The site on phosphocarrier protein NPr poses a problem of mixed chemistry. It is largely helical, and its alanines and larger nonpolar side chains lie beside glutamate, threonine and asparagine. A binder has to cover the greasy surface without stranding those polar groups away from water or a partner.

The target sequence is: MTKFSLEIVNIKGLHARASAKLVEVVEGFDASAEVSKDGMSASGDSIMGLLMLAASKGSFIEVETDGPDADALAEALTALVANRFGEET

The starting binder is a nanobody (VHH) of 121 residues: QLQLVETGGGLVKPGGSLRLSCVVSGFTVGKYLMAWVRQAPGKELEWVSSIHDLVGAIYYEDSVKGRFTISTDNAKNTLYLQMSSLKPEDTAVYYCARIRVLGTRSEIVHWGQGTQVTVSS

Here is the predicted structure of the unmutated complex.
């Protein structure tokens, strides 16, 4: 179980396409993620749940990964958020 | 056991090209942040380029942008660095590495033996 905080750095934040990319990354590992903001949480495999967090640029999300690949998933999610979910801005 | 093996270095004239290869065993190259780092004689280790294939992230140090291309071949579990328009300042031992990022810090978790690149007239 790995717990860490990530700052949202893309202009659109955790919108629909960013949430879909996050789910795609989670699906690449034998692990699960729970993503939280402001007392709300969502599974890393739920695009709608992630959207409901309304995480905007400059806000922080708390992430907890669990499973055989938990550390590798944590590293991948850190890279994904730092890469603006693949968005130019 | 974990192994990263760099090849493809050599002596080349300014303006020339080389492709470095890093064959990885013990982990899946596309699932981790992979990098090329280099060390010129008497200098500190310098980050050159990184890729996280699964995430779709690619980064270049400013001095190599437009000249170097990092890539992976998941079928061969191999990391590449295509270098073109080589300059004398690119002379260094080049290492293939797996990078772990902790907040704003990064560290090399695994690295290979290195391959020498020499750019000289």

Every structure and binding effect described here is computed, not measured. Numbering is sequential along each chain and follows no antibody scheme.

At the start, the binder's CDR1 loop places K31 against target G28 and F29, and Y32 against target A72. In CDR2, H52, L54, V55 and A57 rest on a mostly nonpolar patch. In CDR3, R98 forms a salt bridge with target E75, and R100 lies against the same glutamate. Each candidate is made from the incumbent, the best design so far, and compared with it.

## Candidate 1: positions 54 and 55

With L to F at position 54 and V to M at position 55, affinity is estimated to be lower than the incumbent's. Binder L54 originally leans on target F29, while V55 nestles among target V25, A76, A79 and L80. The candidate has no reliable pose. Its larger side chains may fit poorly, but their effects cannot be separated, and neither is kept.

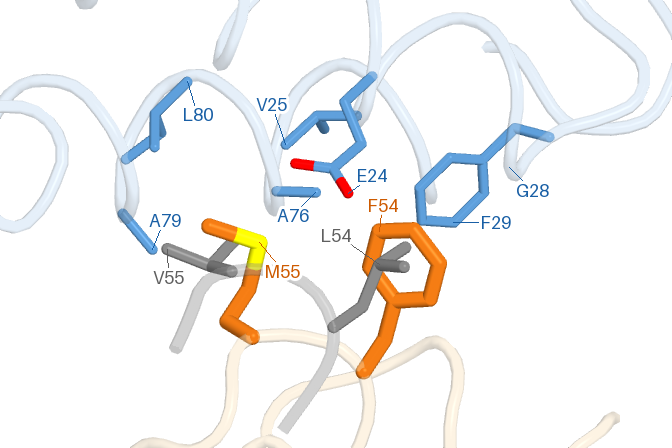
L to F at position 54 and V to M at position 55 near target V25, F29 and L80, with old side chains gray, new ones orange and target residues blue. The close-ups each come from a single predicted structure, whose polar contacts are dashed; the discussion ignores those that don't recur across predictions.

## Candidate 2: positions 32 and 52

Y to Q at position 32, with H to Y at position 52, is expected to weaken binding greatly. In the incumbent, these binder residues cover target A72 and A76 respectively. The candidate cannot be placed with confidence, so lost cover at 32 and crowding at 52 are only possibilities. The starting design stays.

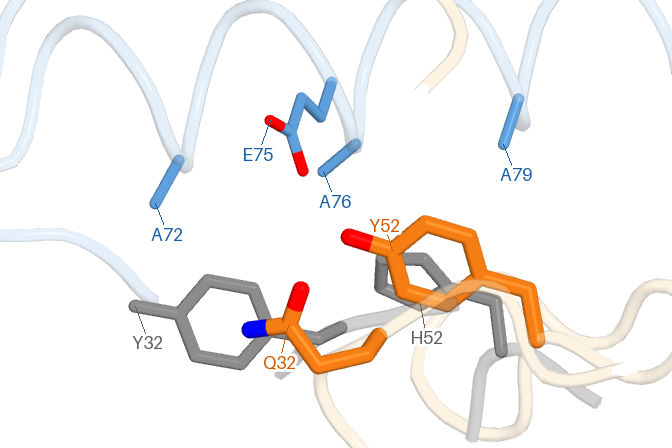
Y to Q at position 32 and H to Y at position 52, beside target A72 and A76.

## Candidate 3: position 59

For Y to H at position 59, predicted binding is about steady. The tyrosine only grazes target A79, A82 and N83, and the histidine grazes N83 alone. So marginal a contact probably leaves little to lose. The mutation is not carried forward.

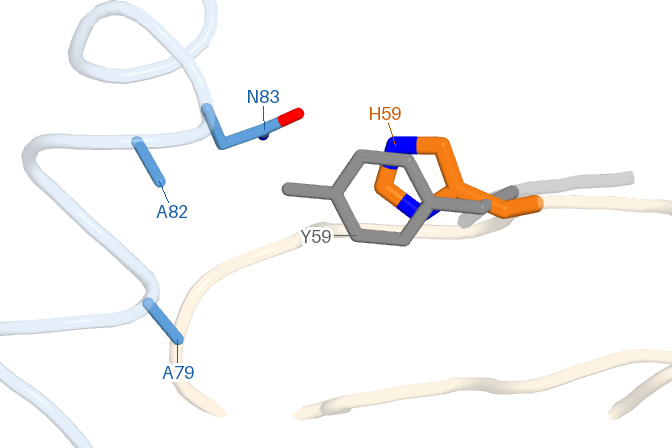
Y to H at position 59, with target A79, A82 and N83.

## Candidate 4: positions 32 and 101

Per the model, Y to M at position 32 with V to N at position 101 probably does little to affinity. Methionine covers target A72 as tyrosine does, suggesting that this contact needs no ring. Binder V101 barely reaches target T78, and asparagine only brushes E75 and T78. The incumbent stands.

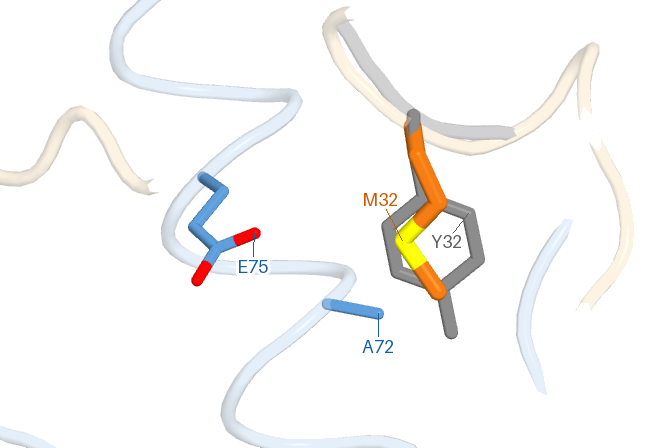
Y to M at position 32, with target A72 and E75.

## Candidate 5: position 55

V to I at position 55 is predicted to leave binding essentially unchanged. Isoleucine meets the same target residues as valine, V25, A76, A79 and L80, and binder H52 gains contact with target A79. The patch appears to tolerate an extra carbon without rewarding it, and valine stays.

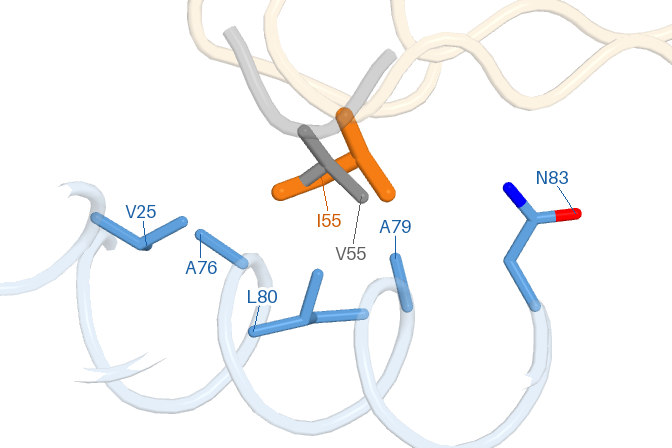
V to I at position 55, among target V25, A76, A79 and L80.

## Candidate 6: position 57

According to the prediction, the candidate with A to T at position 57 binds far worse than the incumbent. The alanine's methyl group sits against target N83, whereas threonine yields no dependable pose. Its hydroxyl could in principle pair with an asparagine, but there may be no room for a branched side chain. Alanine is retained.

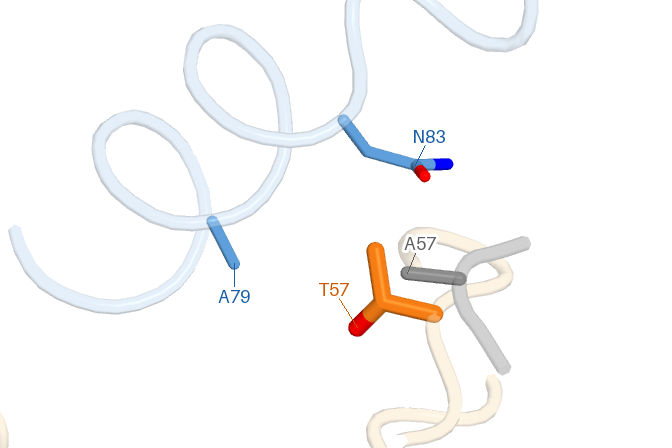
A to T at position 57, near target A79 and N83.

## Candidate 7: position 52

With H to Y at position 52 alone, affinity is estimated to be far below the incumbent's. Histidine rests on target A76, and the tyrosine candidate has no trustworthy placement, perhaps because its longer side chain crowds the helix. This mutation, again discarded, could by itself account for candidate 2, though that does not show glutamine at 32 to be harmless.

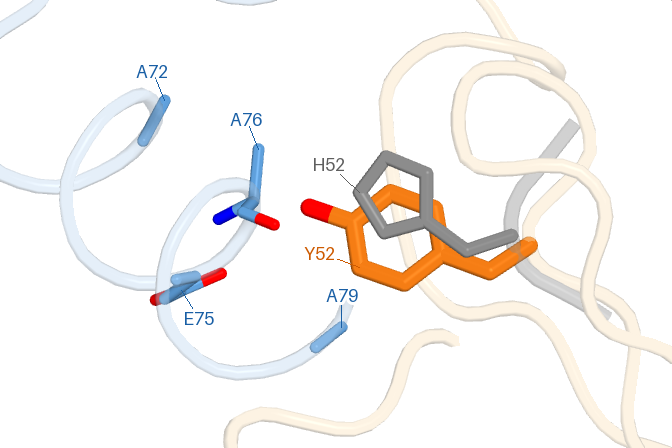
H to Y at position 52, facing target A72, E75, A76 and A79.

## Candidate 8: positions 52 and 55

H to W at position 52, with V to F at position 55, is expected to weaken binding severely. Both original residues touch target A76, so two bulky aromatics may compete for the same small space. No credible pose emerges to confirm this or divide the blame, and both are dropped.

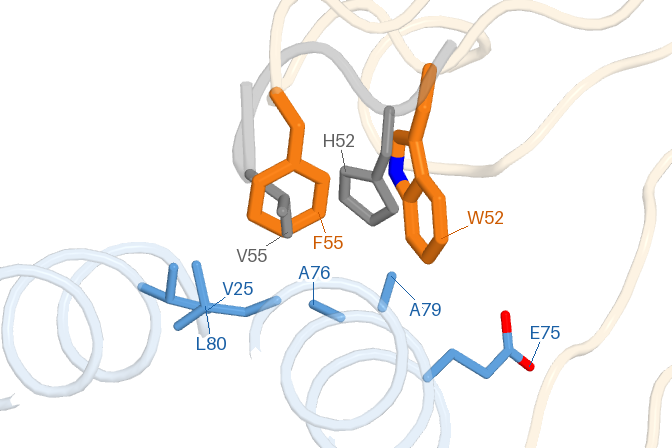
H to W at position 52 and V to F at position 55, near target V25, A76 and L80.

## Candidate 9: position 100

For R to G at position 100, predicted binding is higher. Glycine gives up most of the arginine's contact with target E75, and binder K31 loses its hydrogen bond to the backbone of target G28. In exchange, binder V101 settles onto target E75 and T78, and the backbone of binder G103 hydrogen-bonds to T78. Glycine's flexibility may help CDR3 lie closer to the helix. This candidate becomes the incumbent.

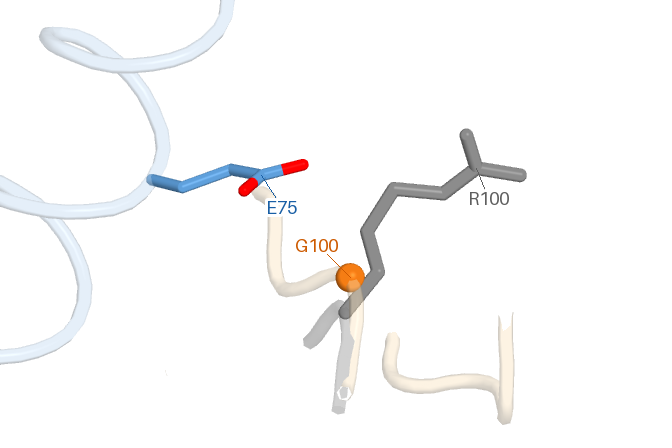
R to G at position 100, beside target E75.

## Candidate 10: position 101

Per the model, V to I at position 101 probably boosts affinity. Both side chains press against target E75 and T78, so no new partner explains the gain. Polar residues have carbon surface too, and isoleucine may cover more of it. The new incumbent carries G100 and I101.

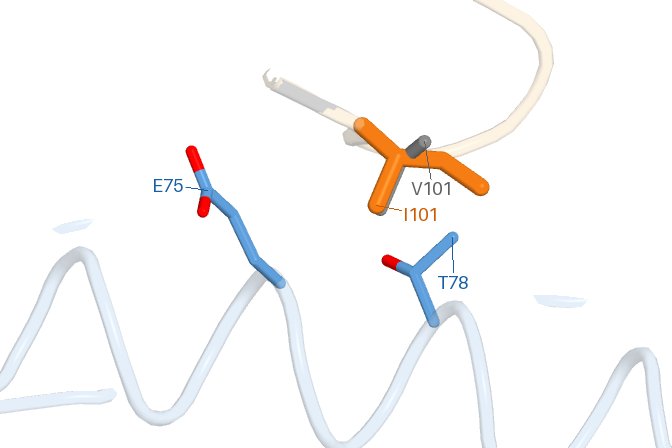
V to I at position 101, with target E75 and T78.

## Candidate 11: positions 101 and 102

I to P at position 101, with L to D at position 102, is predicted to weaken binding sharply. In the incumbent, I101 covers target E75 and T78, and L102 covers target T2, F4 and A74. The candidate's pose is uncertain. Proline could distort the loop, and aspartate brings charge to a largely nonpolar spot. Neither is kept.

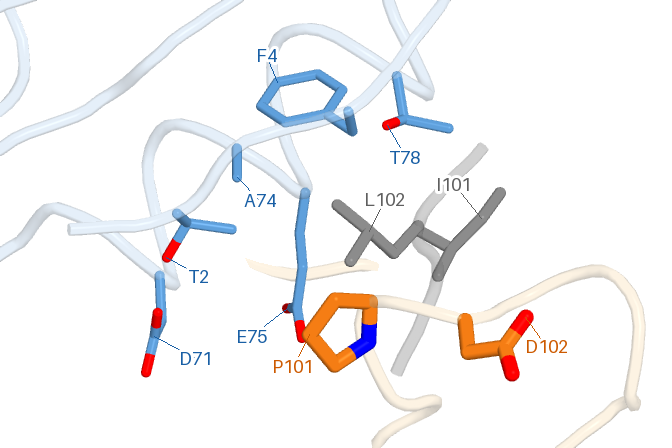
I to P at position 101 and L to D at position 102, laid onto the earlier design's pose near target T2, F4, E75 and T78.

## Candidate 12: positions 57 and 101

With A to E at position 57 and I to K at position 101, the candidate is modelled to bind far worse than the incumbent. Long, charged side chains replace nonpolar ones that rest on target N83 and on E75 and T78 respectively. No reliable complex results, and either mutation could be responsible. The incumbent holds.

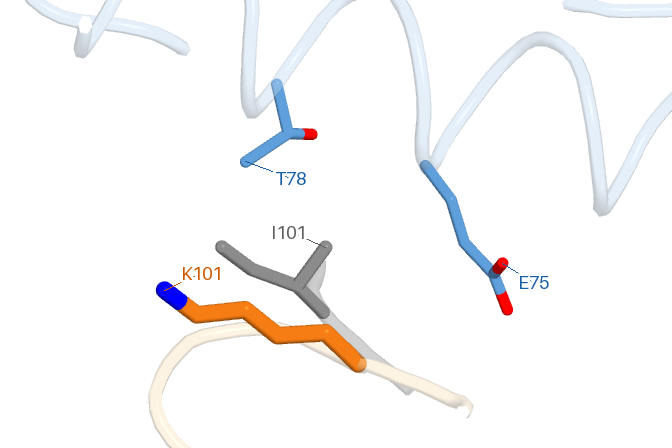
I to K at position 101, near target E75 and T78.

## Candidate 13: position 52

With H to M at position 52, affinity is estimated to be lower than the incumbent's. Methionine keeps the histidine's current contacts with target A76 and A79. The backbones of binder V55 and G56 gain hydrogen bonds to target N83, but V55 comes off target A76. CDR2 seems to shift, and the new bonds may not repay the lost packing. Histidine stays.

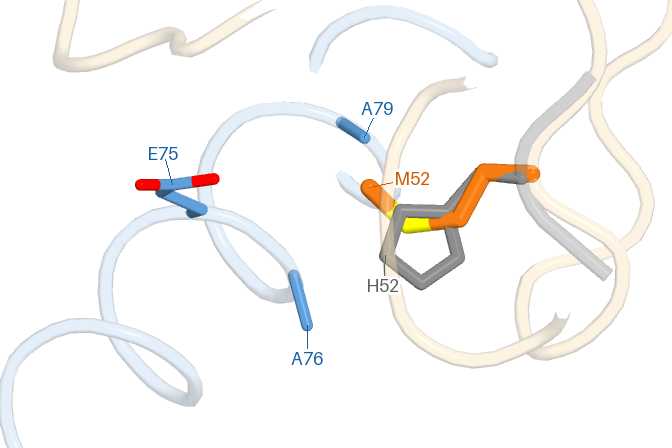
H to M at position 52, with target E75, A76 and A79.

## Candidate 14: position 101

I to K at position 101, on its own, is expected to weaken binding greatly. Despite its opposite charge, lysine forms no salt bridge with target E75 and only skims E75 and T78. Binder L102 also loses target T2, and binder G103 loses its hydrogen bond to T78. Isoleucine, which is retained, appears to help seat this whole stretch of loop. The lysine alone could explain candidate 12.

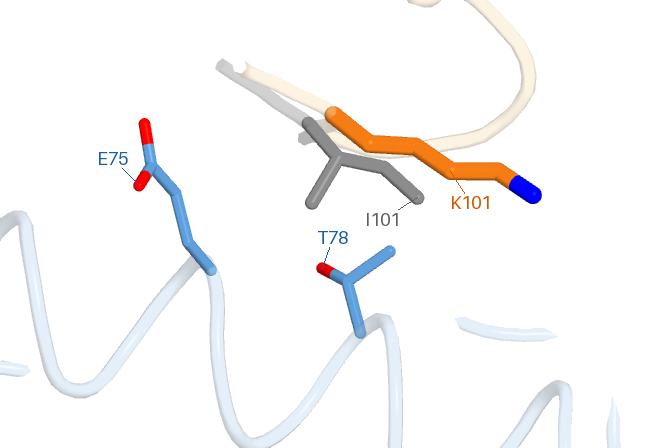
I to K at position 101, beside target E75 and T78.

## Candidate 15: position 31

For K to F at position 31, computed binding is roughly steady. In this incumbent, lysine again hydrogen-bonds to the backbone of target G28 and lies against F29. Phenylalanine keeps only the F29 contact, so either the bond is worth little or the ring compensates. The incumbent is unchanged.

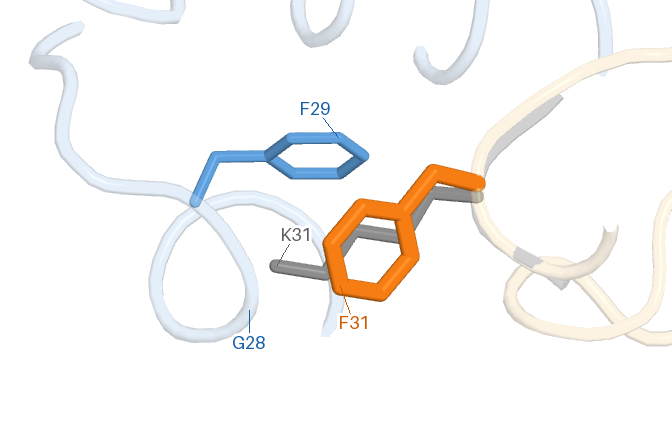
K to F at position 31, with target G28 and F29.

## Candidate 16: positions 52 and 103

Per the model, H to V at position 52 with G to N at position 103 probably lowers affinity by a wide margin. The incumbent's H52 covers target A76 and A79, and its G103 backbone bonds to target T78. Valine may fit poorly, or asparagine may disfavor a backbone shape open to glycine. With no dependable pose, the cause is unresolved, and both are discarded.

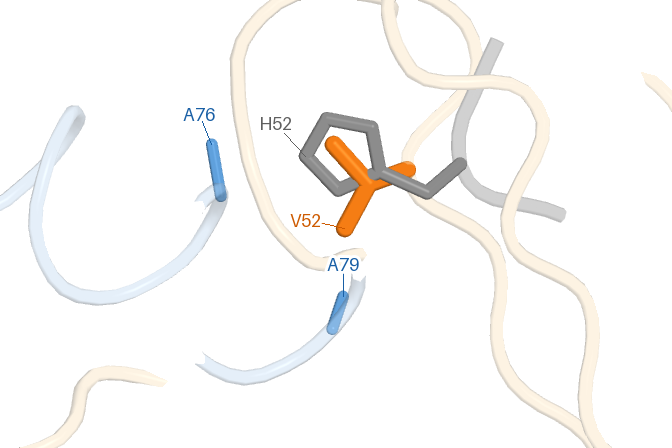
H to V at position 52, near target A76 and A79.

## Candidate 17: positions 32 and 100

Y to Q at position 32, with G to S at position 100, is predicted to weaken binding greatly. Serine gains a hydrogen bond to target E75, which glycine hardly reaches, but glutamine trades the tyrosine's packing on target A72 for glancing contact with A72 and E75. Lost nonpolar cover, a stiffer CDR3 or both may outweigh the bond. Neither mutation is adopted.

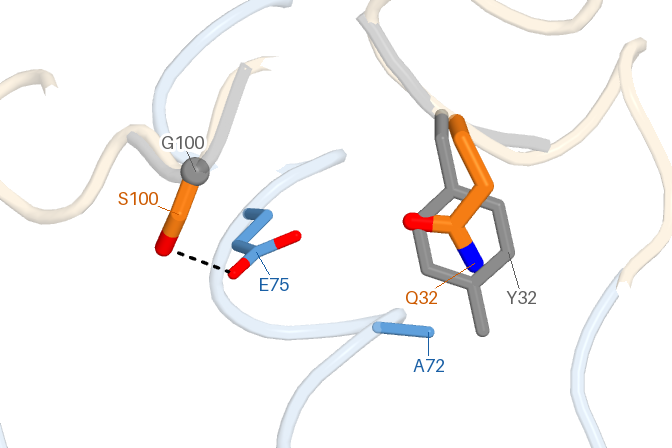
Y to Q at position 32 and G to S at position 100, with target A72 and E75.

## Candidate 18: positions 28 and 100

According to the prediction, the candidate with T to P at position 28 and G to R at position 100 binds better than the incumbent. Arginine restores packing against target E75, while binder position 28 makes no lasting target contact before or after. Proline may steady CDR1, or arginine may suit the loop better beside I101 than beside V101. Neither mutation is tested alone on this incumbent, so credit cannot be assigned. Both are kept.

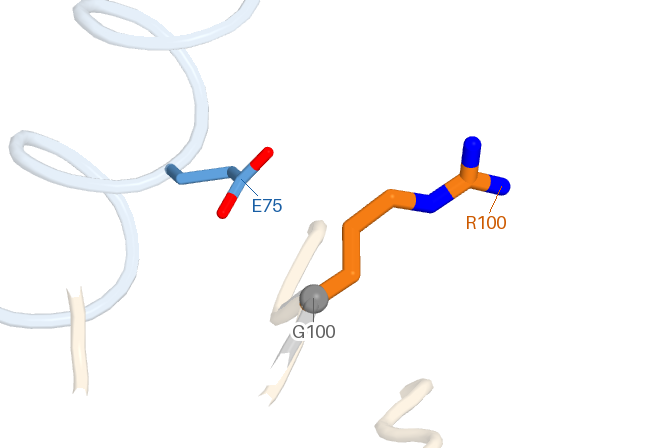
G to R at position 100, beside target E75.

## The resulting design

Candidate 18 is the best overall, with a confidently modelled interface and far better predicted binding than the start. Because position 100 returns to arginine, its net mutations are T to P at position 28 and V to I at position 101.

Its sequence is: QLQLVETGGGLVKPGGSLRLSCVVSGFPVGKYLMAWVRQAPGKELEWVSSIHDLVGAIYYEDSVKGRFTISTDNAKNTLYLQMSSLKPEDTAVYYCARIRILGTRSEIVHWGQGTQVTVSS

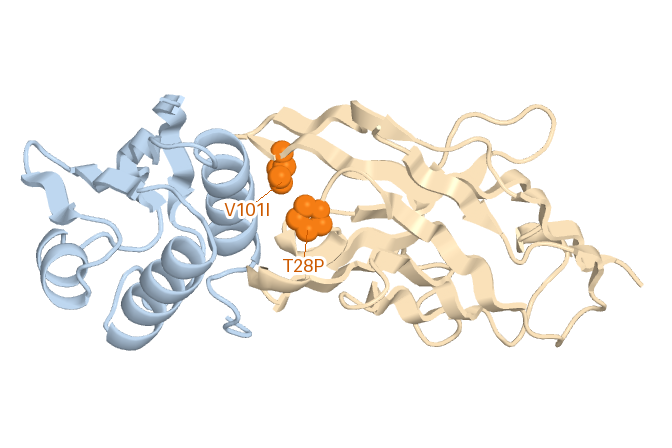
The whole final complex, with the target pale blue, the binder pale orange and side chains that differ from the start as orange spheres.

The predictions favor a binder that meets NPr's alanine-rich helix with modestly sized CDR2 side chains: histidine at 52 over target A76, valine or isoleucine at 55 among target V25, A76, A79 and L80, and alanine at 57 against target N83. Binder K31 and L54 cover target F29, and Y59 hydrogen-bonds to N83 in the final model. At 32, tyrosine, or possibly methionine, supplies nonpolar cover for target A72.

In CDR3, they favor isoleucine at 101 across target E75 and T78, along with leucine at 102 on target T2, F4 and A74, and glycine at 103 bonding through its backbone to T78. Binder R98 pairs with the charge of target E75. Arginine at 100 is favored in combination with P28 and I101, although glycine does better in the starting background.

The predictions argue against tyrosine or methionine at 52, threonine at 57 and lysine at 101. Paired mutations also cast doubt on bulkier residues at 54 and 55, glutamine at 32, and disruption of positions 101 to 103. Overall, they favor preserving close nonpolar packing over adding a hydrogen bond or an opposite charge at its expense.